Mutations at a nanobody interface with the hydrogenase assembly protein HupF

The nanobody covered a patch of strands and loops on HupF from Candidatus Aeolococcaceae, where leucine and valine side chains lay beside a histidine and several acidic residues. All structures and binding effects described here came from computational prediction, and none was measured in a laboratory.

Target sequence: MSESVCRDQVCITCSDQLLEVVVTAVSPDGSTAMATCDGVGCEVSIDLLDDVVAGEHLLAHGGVALQRGTVAAGR

Starting nanobody sequence: QVQLQESGGGLVQAGGSLRLSCAASGRTSNIIIDGWFRQAPGKEREFVAAISVSGGSTYDADSVKGRFAISRDNAKNTVYLQMNSLKPEDTAVYYCAAMAEYYDGDYAYYKAYWGQGTQVTVSS

Residues were numbered sequentially along each chain, without an antibody numbering scheme. The binder's CDR1 and CDR2 loops initially met target Leu18, His61, Val64 and Leu66, while CDR3 and part of the framework gathered around target Leu48. Each step mutated the best binder so far, termed the template, and was compared with it.

The first step combined M99I and K111R in CDR3. Met99 had packed against target Leu48 and Val64, while Lys111 grazed target Asp47. The variant ranked worse. It could not be placed reliably on the target, so neither mutation could be singled out as the cause.

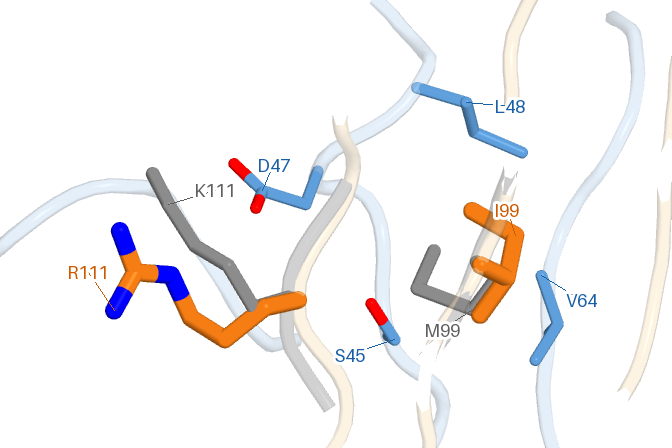
M99I and K111R overlaid on the template's pose near target Asp47, Leu48 and Val64, with old side chains gray, new ones orange and target residues blue. These views use one predicted model apiece and draw its polar contacts as dashes; the description keeps to bonds found in a majority of the models.

Step 2 introduced A97Q and Y110R, also in CDR3, where Ala97 had brushed target Leu48 and Tyr110 had rested on target Ser45. This pair scored far below the template. Its binding position was uncertain; crowding by glutamine or replacement of a ring with a positive charge could have been responsible.

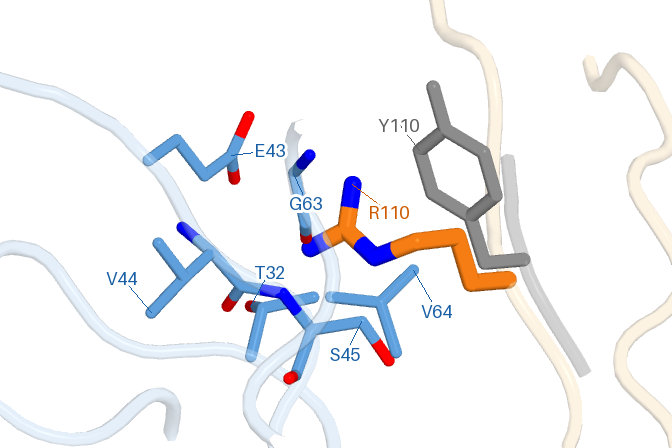
Y110R overlaid on the template's pose near target Glu43, Ser45 and Val64.

Y59S and K111S came next. Tyr59 in CDR2 had covered target Leu18, and Lys111 lay at the edge of target Asp47. The mutations were expected to reduce affinity. No dependable pose emerged, although serine was plausibly too small to cover the leucine.

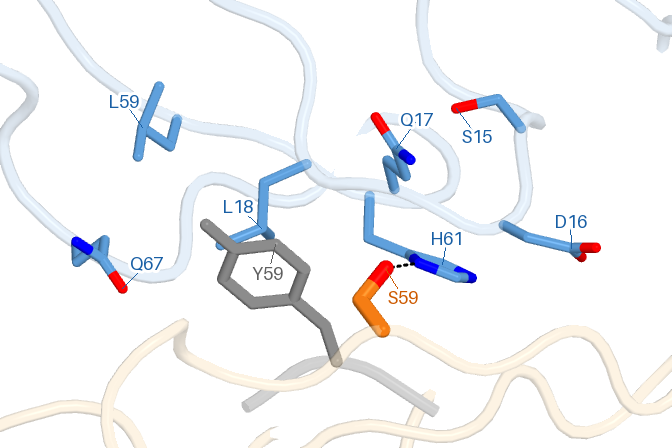
Y59S near target Asp16, Leu18 and His61.

Step 4 paired I33Q with A112N. Ile33 in CDR1 had packed against target His61, Val64 and Leu66; Ala112 in CDR3 lay against target Asp47 and Leu48, with a backbone hydrogen bond to the aspartate. The design ranked far worse and had no well-defined pose. Both mutations put polar amides against partly hydrophobic surface, a likely mismatch.

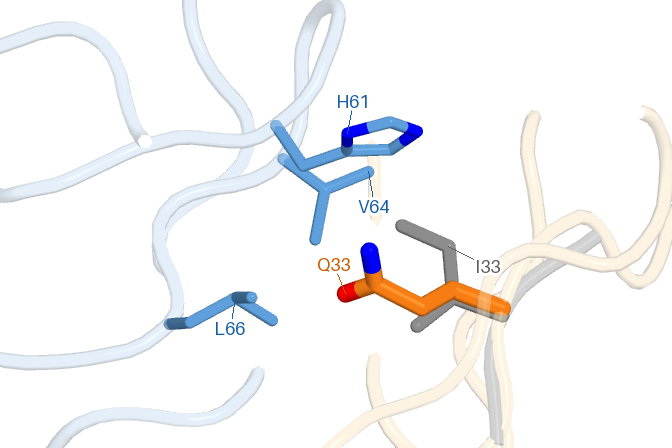
I33Q overlaid on the template's pose beside target His61, Val64 and Leu66.

Step 5 made A108E and Y110F in CDR3. Ala108 had no persistent target contact, and Tyr110 rested on target Ser45. The variant scored above the starting design and became the template. Phe110 kept Ser45 and added target Val64, suggesting that a ring without a hydroxyl suited this nonpolar neighbor. Glu108 made no lasting contact in this structure, but its contribution could not be excluded.

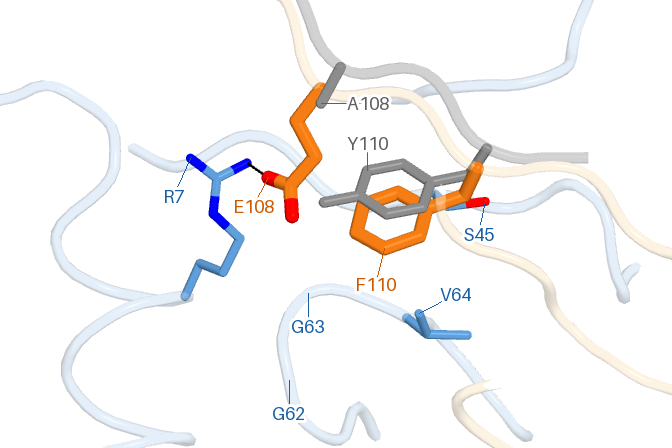
Y110F and A108E near target Arg7, Ser45 and Val64.

Step 6 tested I32Y alone, at a CDR1 residue that had only skimmed target Val64. It was expected to enhance affinity and was carried forward. Tyr32 packed against target Gly62 and Val64 and hydrogen-bonded to the Gly62 backbone, its ring probably benefiting from the backbone that glycine leaves exposed. Binder Glu44 also gained a salt bridge to target Arg75.

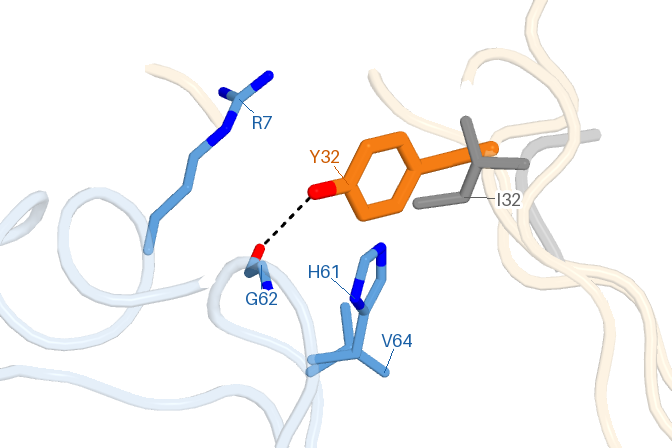
I32Y beside target His61, Gly62 and Val64.

In step 7, F110Y accompanied K111R. Phe110 had contacted target Ser45 and Val64, and Lys111 just reached target Asp47. The pair ranked worse. Both new residues kept these contacts, which left the decline largely unexplained, although the distant bridge from binder Glu44 to target Arg75 disappeared.

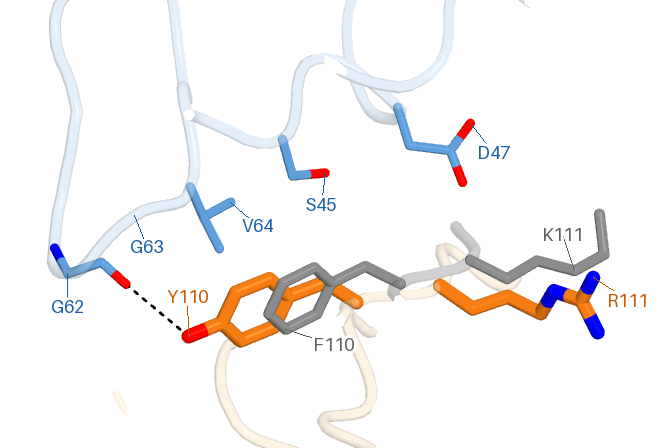
F110Y and K111R near target Ser45, Asp47 and Val64.

Step 8 made the single mutation A112V, where alanine had nestled against target Asp47 and Leu48 and bonded to Asp47 through its backbone. The variant scored far below the template and could not be positioned with confidence. Because valine is also nonpolar, this result and the earlier one with asparagine suggested a limit on size.

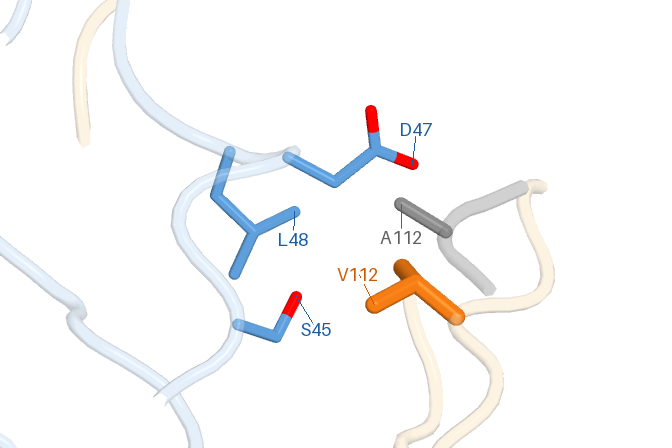
A112V beside target Ser45, Asp47 and Leu48.

A50E and E108D followed. Ala50 in CDR2 had packed on target Leu66, and in the current template Glu108 touched target Arg7 through a salt bridge. The pair was expected to reduce affinity sharply, and the pose became unreliable. Burying a charge against leucine seemed the likelier problem, although the shorter aspartate might also have missed Arg7.

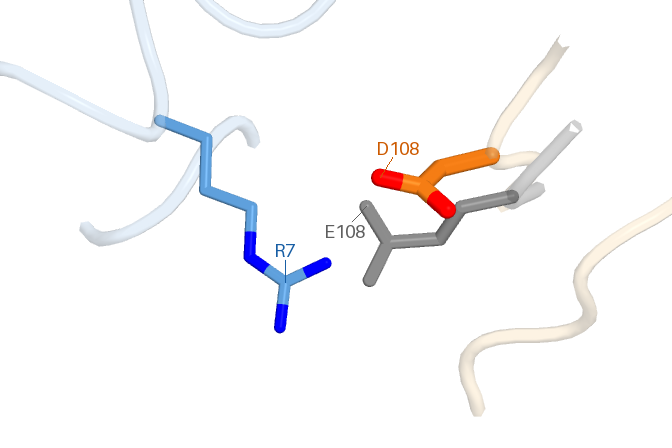
E108D overlaid on the template's pose near target Arg7.

Step 10 combined Y32D with Y107L. Tyr32 had covered target Gly62 and Val64 and bonded to the Gly62 backbone, while Tyr107 in CDR3 touched target Glu3. The design ranked worse. Neither replacement held a target contact, so the loss of either ring could have mattered.

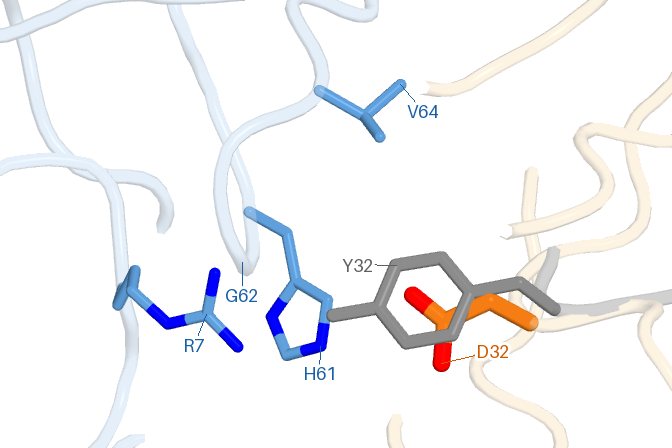
Y32D near target Arg7, Gly62 and Val64.

Step 11 brought together S29D and M99I. Ser29 in CDR1 had no regular target partner, whereas Met99 lay against target Leu48 and Val64. This variant scored above the template and replaced it. Ile99 kept both contacts and Asp29 made none, so the contacts did not explain the gain. A less flexible hydrophobic side chain may have helped, but the first step showed that M99I was not favorable in every combination.

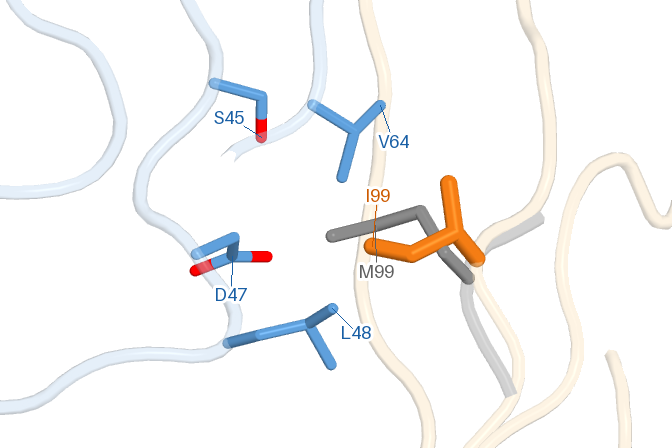
M99I beside target Leu48 and Val64.

Step 12 applied F110R to a ring that now packed against target Arg7, Ser45 and Val64. A large reduction in affinity was expected. Arg110 lost that packing and brought its positive charge close to Arg7, probably causing repulsion. Binder Ile33 also lost contact with target Leu66, as did binder Ala112 with target Leu48.

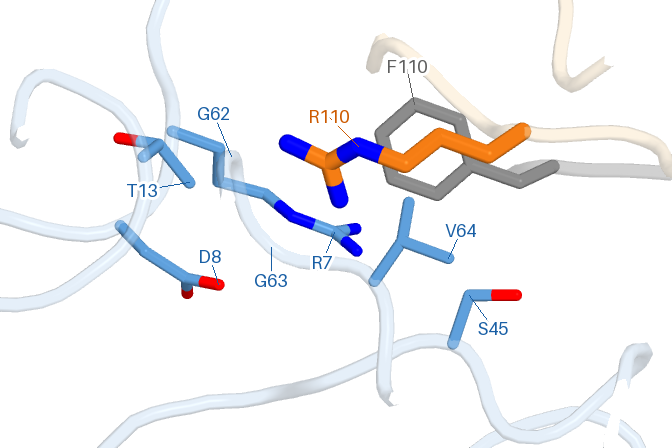
F110R near target Arg7, Ser45 and Val64.

Y32H and S52N made up step 13. Tyr32 had contacted target Arg7, Gly62 and Val64, and Ser52 in CDR2 touched target His61. The variant ranked about level with the template, which was retained. His32 kept only the packing and hydrogen bond at Gly62, and binder Ile33 lost target Leu66. A new hydrogen bond from Asn52 to His61 may have offset these losses.

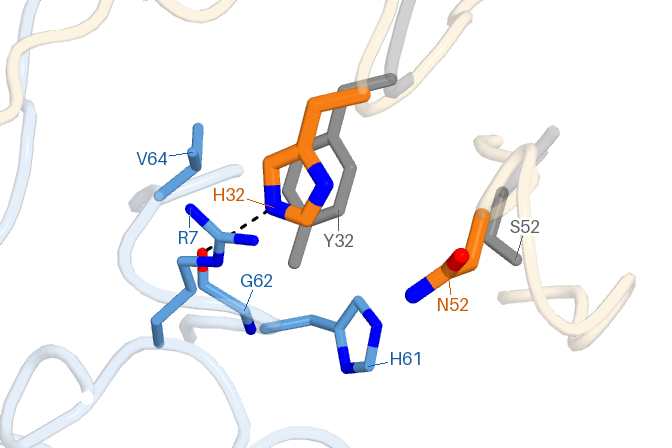
Y32H and S52N near target His61, Gly62 and Val64.

Step 14 paired Y32D with Y103M. Tyr32 had spanned target Arg7, Gly62 and Val64, while Tyr103 in CDR3 had no consistent target contact. The pair scored far below the template. Neither new residue engaged the target, and binder Ala50 lost target Leu66. This second decline with Asp32 suggested that a short acid could not replace the ring, although Tyr103 might have supported its own loop.

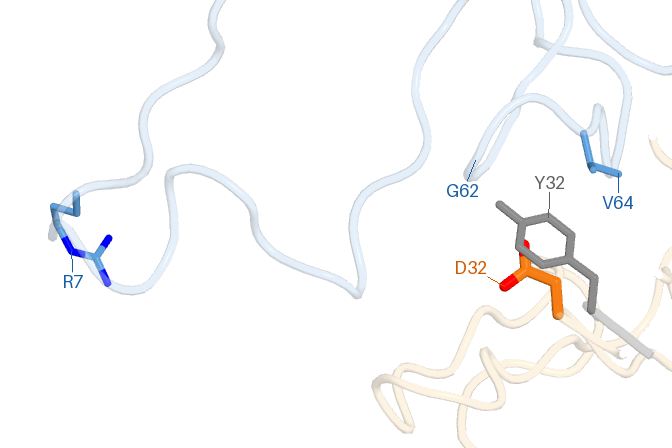
Y32D near target Arg7, Gly62 and Val64.

Step 15 introduced Y32F and I99V. Tyr32 had supplied packing and a hydrogen bond at target Gly62, and Ile99 contacted target Leu48 and Val64. Expected affinity was essentially unchanged, and the template stood. Val99 kept both partners, while Phe32 packed on target His61, Gly62 and Val64 without the hydrogen bond. The ring therefore appeared more important than its hydroxyl.

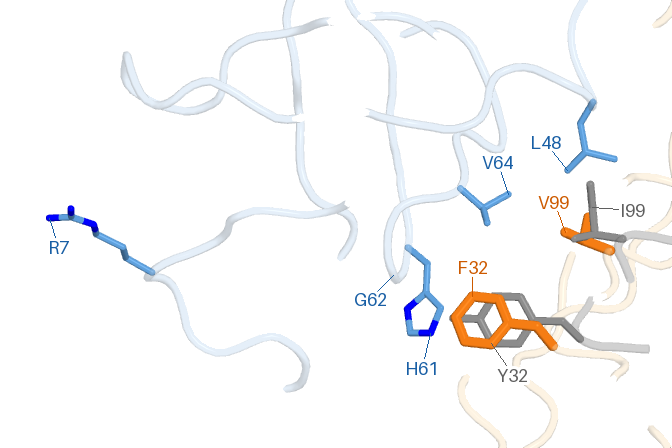
Y32F and I99V near target Leu48, His61, Gly62 and Val64.

In step 16, S52I was joined by E101R. Ser52 had touched target His61, and Glu101 in CDR3 formed a salt bridge with target Arg7. The design scored about the same and was not adopted. Ile52 stayed on His61, but Arg101 had no stable partner, and binder Tyr32, Ile33 and Ala50 lost packing on target Gly62, His61 and Leu66, respectively. The contacts did not explain why these losses cost so little.

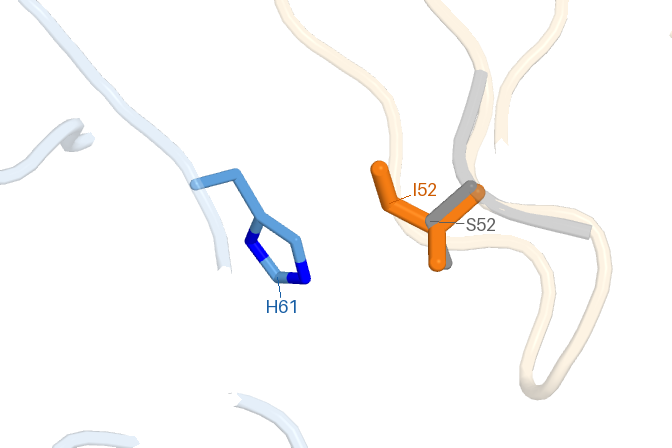
S52I beside target His61.

Step 17 tested E108Y at the other glutamate bridged to target Arg7. It ranked on a par with the template, which again remained. Tyr108 made no sustained contact, so this salt bridge appeared dispensable, perhaps because binder Glu101 could still pair with the arginine.

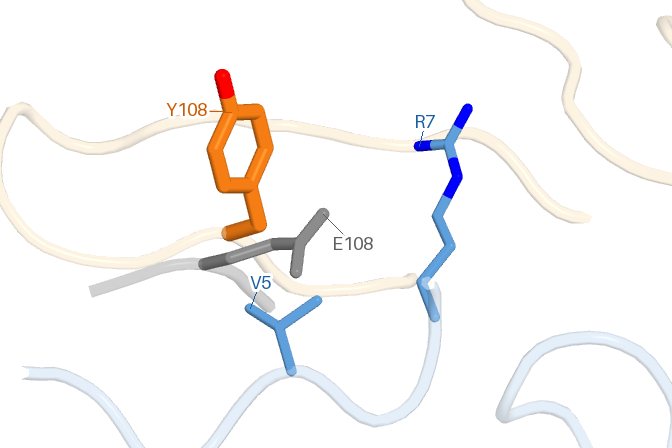
E108Y near target Val5 and Arg7.

Step 18 combined I99T and Y107H. Ile99 had packed against target Leu48 and Val64, and Tyr107 now hydrogen-bonded to target Glu43. The variant ranked far worse, with no trustworthy pose. Since the similarly shaped valine had been tolerated, threonine's hydroxyl may have been unwelcome between hydrophobic residues, although the mutation at 107 could also have contributed.

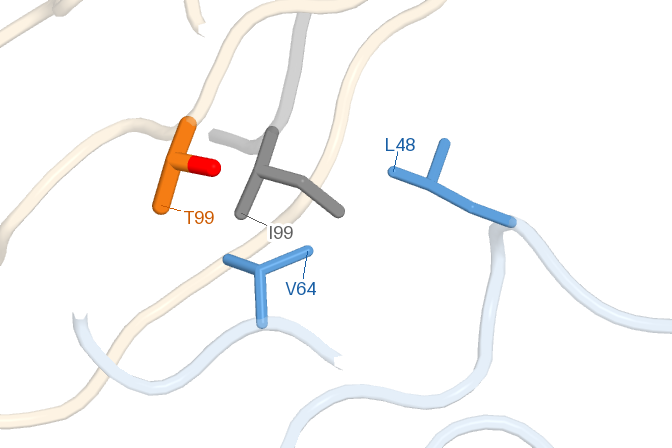
I99T beside target Leu48 and Val64.

Step 19 made E101Y and F110Y. Glu101 had bridged to target Arg7, and Phe110 contacted target Arg7, Ser45 and Val64. The pair was expected to reduce affinity. Tyr101 had no steady partner, and Tyr110 kept Ser45 and Val64 but lost Arg7. As a charge reversal at 101 had been tolerated in step 16, the added hydroxyl at 110 was the likelier cause, consistent with steps 5 and 7.

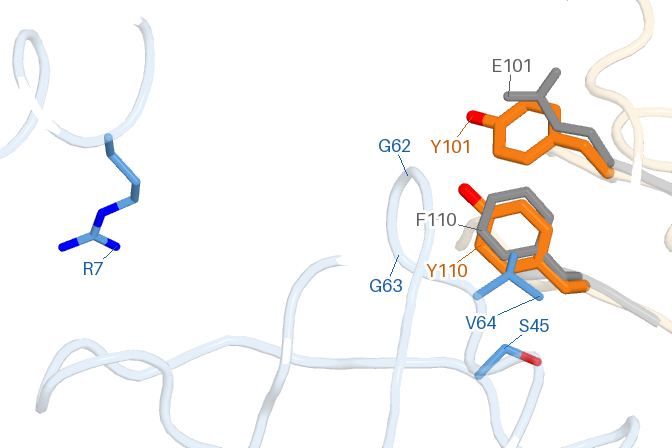
F110Y and E101Y near target Arg7, Ser45 and Val64.

The best design overall was the template from step 11, carrying S29D, I32Y, M99I, A108E and Y110F. It ranked far better than the starting nanobody, and its predicted interface was moderately confident.

Final nanobody sequence: QVQLQESGGGLVQAGGSLRLSCAASGRTDNIYIDGWFRQAPGKEREFVAAISVSGGSTYDADSVKGRFAISRDNAKNTVYLQMNSLKPEDTAVYYCAAIAEYYDGDYEYFKAYWGQGTQVTVSS

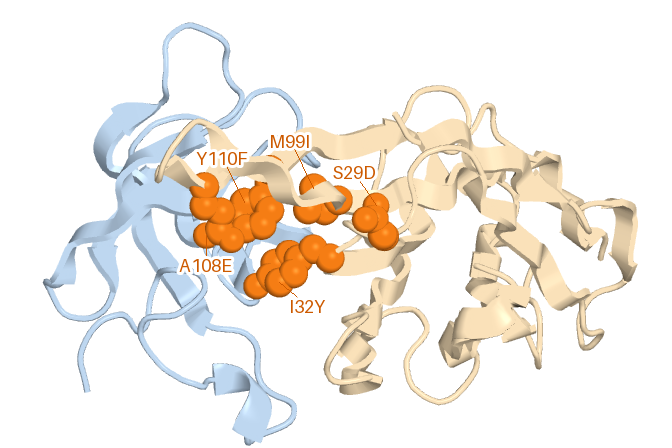
The final complex, with the target pale blue, the binder pale orange and side chains that differ from the start shown as orange spheres.

Overall, the predictions favored nonpolar coverage of target Leu48, Val64 and Leu66. Binder Ile33, Ala50 and a hydrophobic residue at 99 supplied it, together with the unmutated framework residues Phe37, Phe47 and Trp114. They also favored an aromatic ring at binder position 32 against target Gly62, phenylalanine at 110 beside target Arg7, Ser45 and Val64, and a small alanine at 112 against target Asp47 and Leu48. Binder Tyr59 near target Leu18 and Tyr107 near target Glu43 appeared worth keeping, while position 52 and either salt bridge to target Arg7 allowed more variation. The clearest mutations to avoid were arginine at 110 and a larger side chain at 112. Paired mutations also argued, less directly, against aspartate at 32 and polar or charged residues at 33, 50 and 99.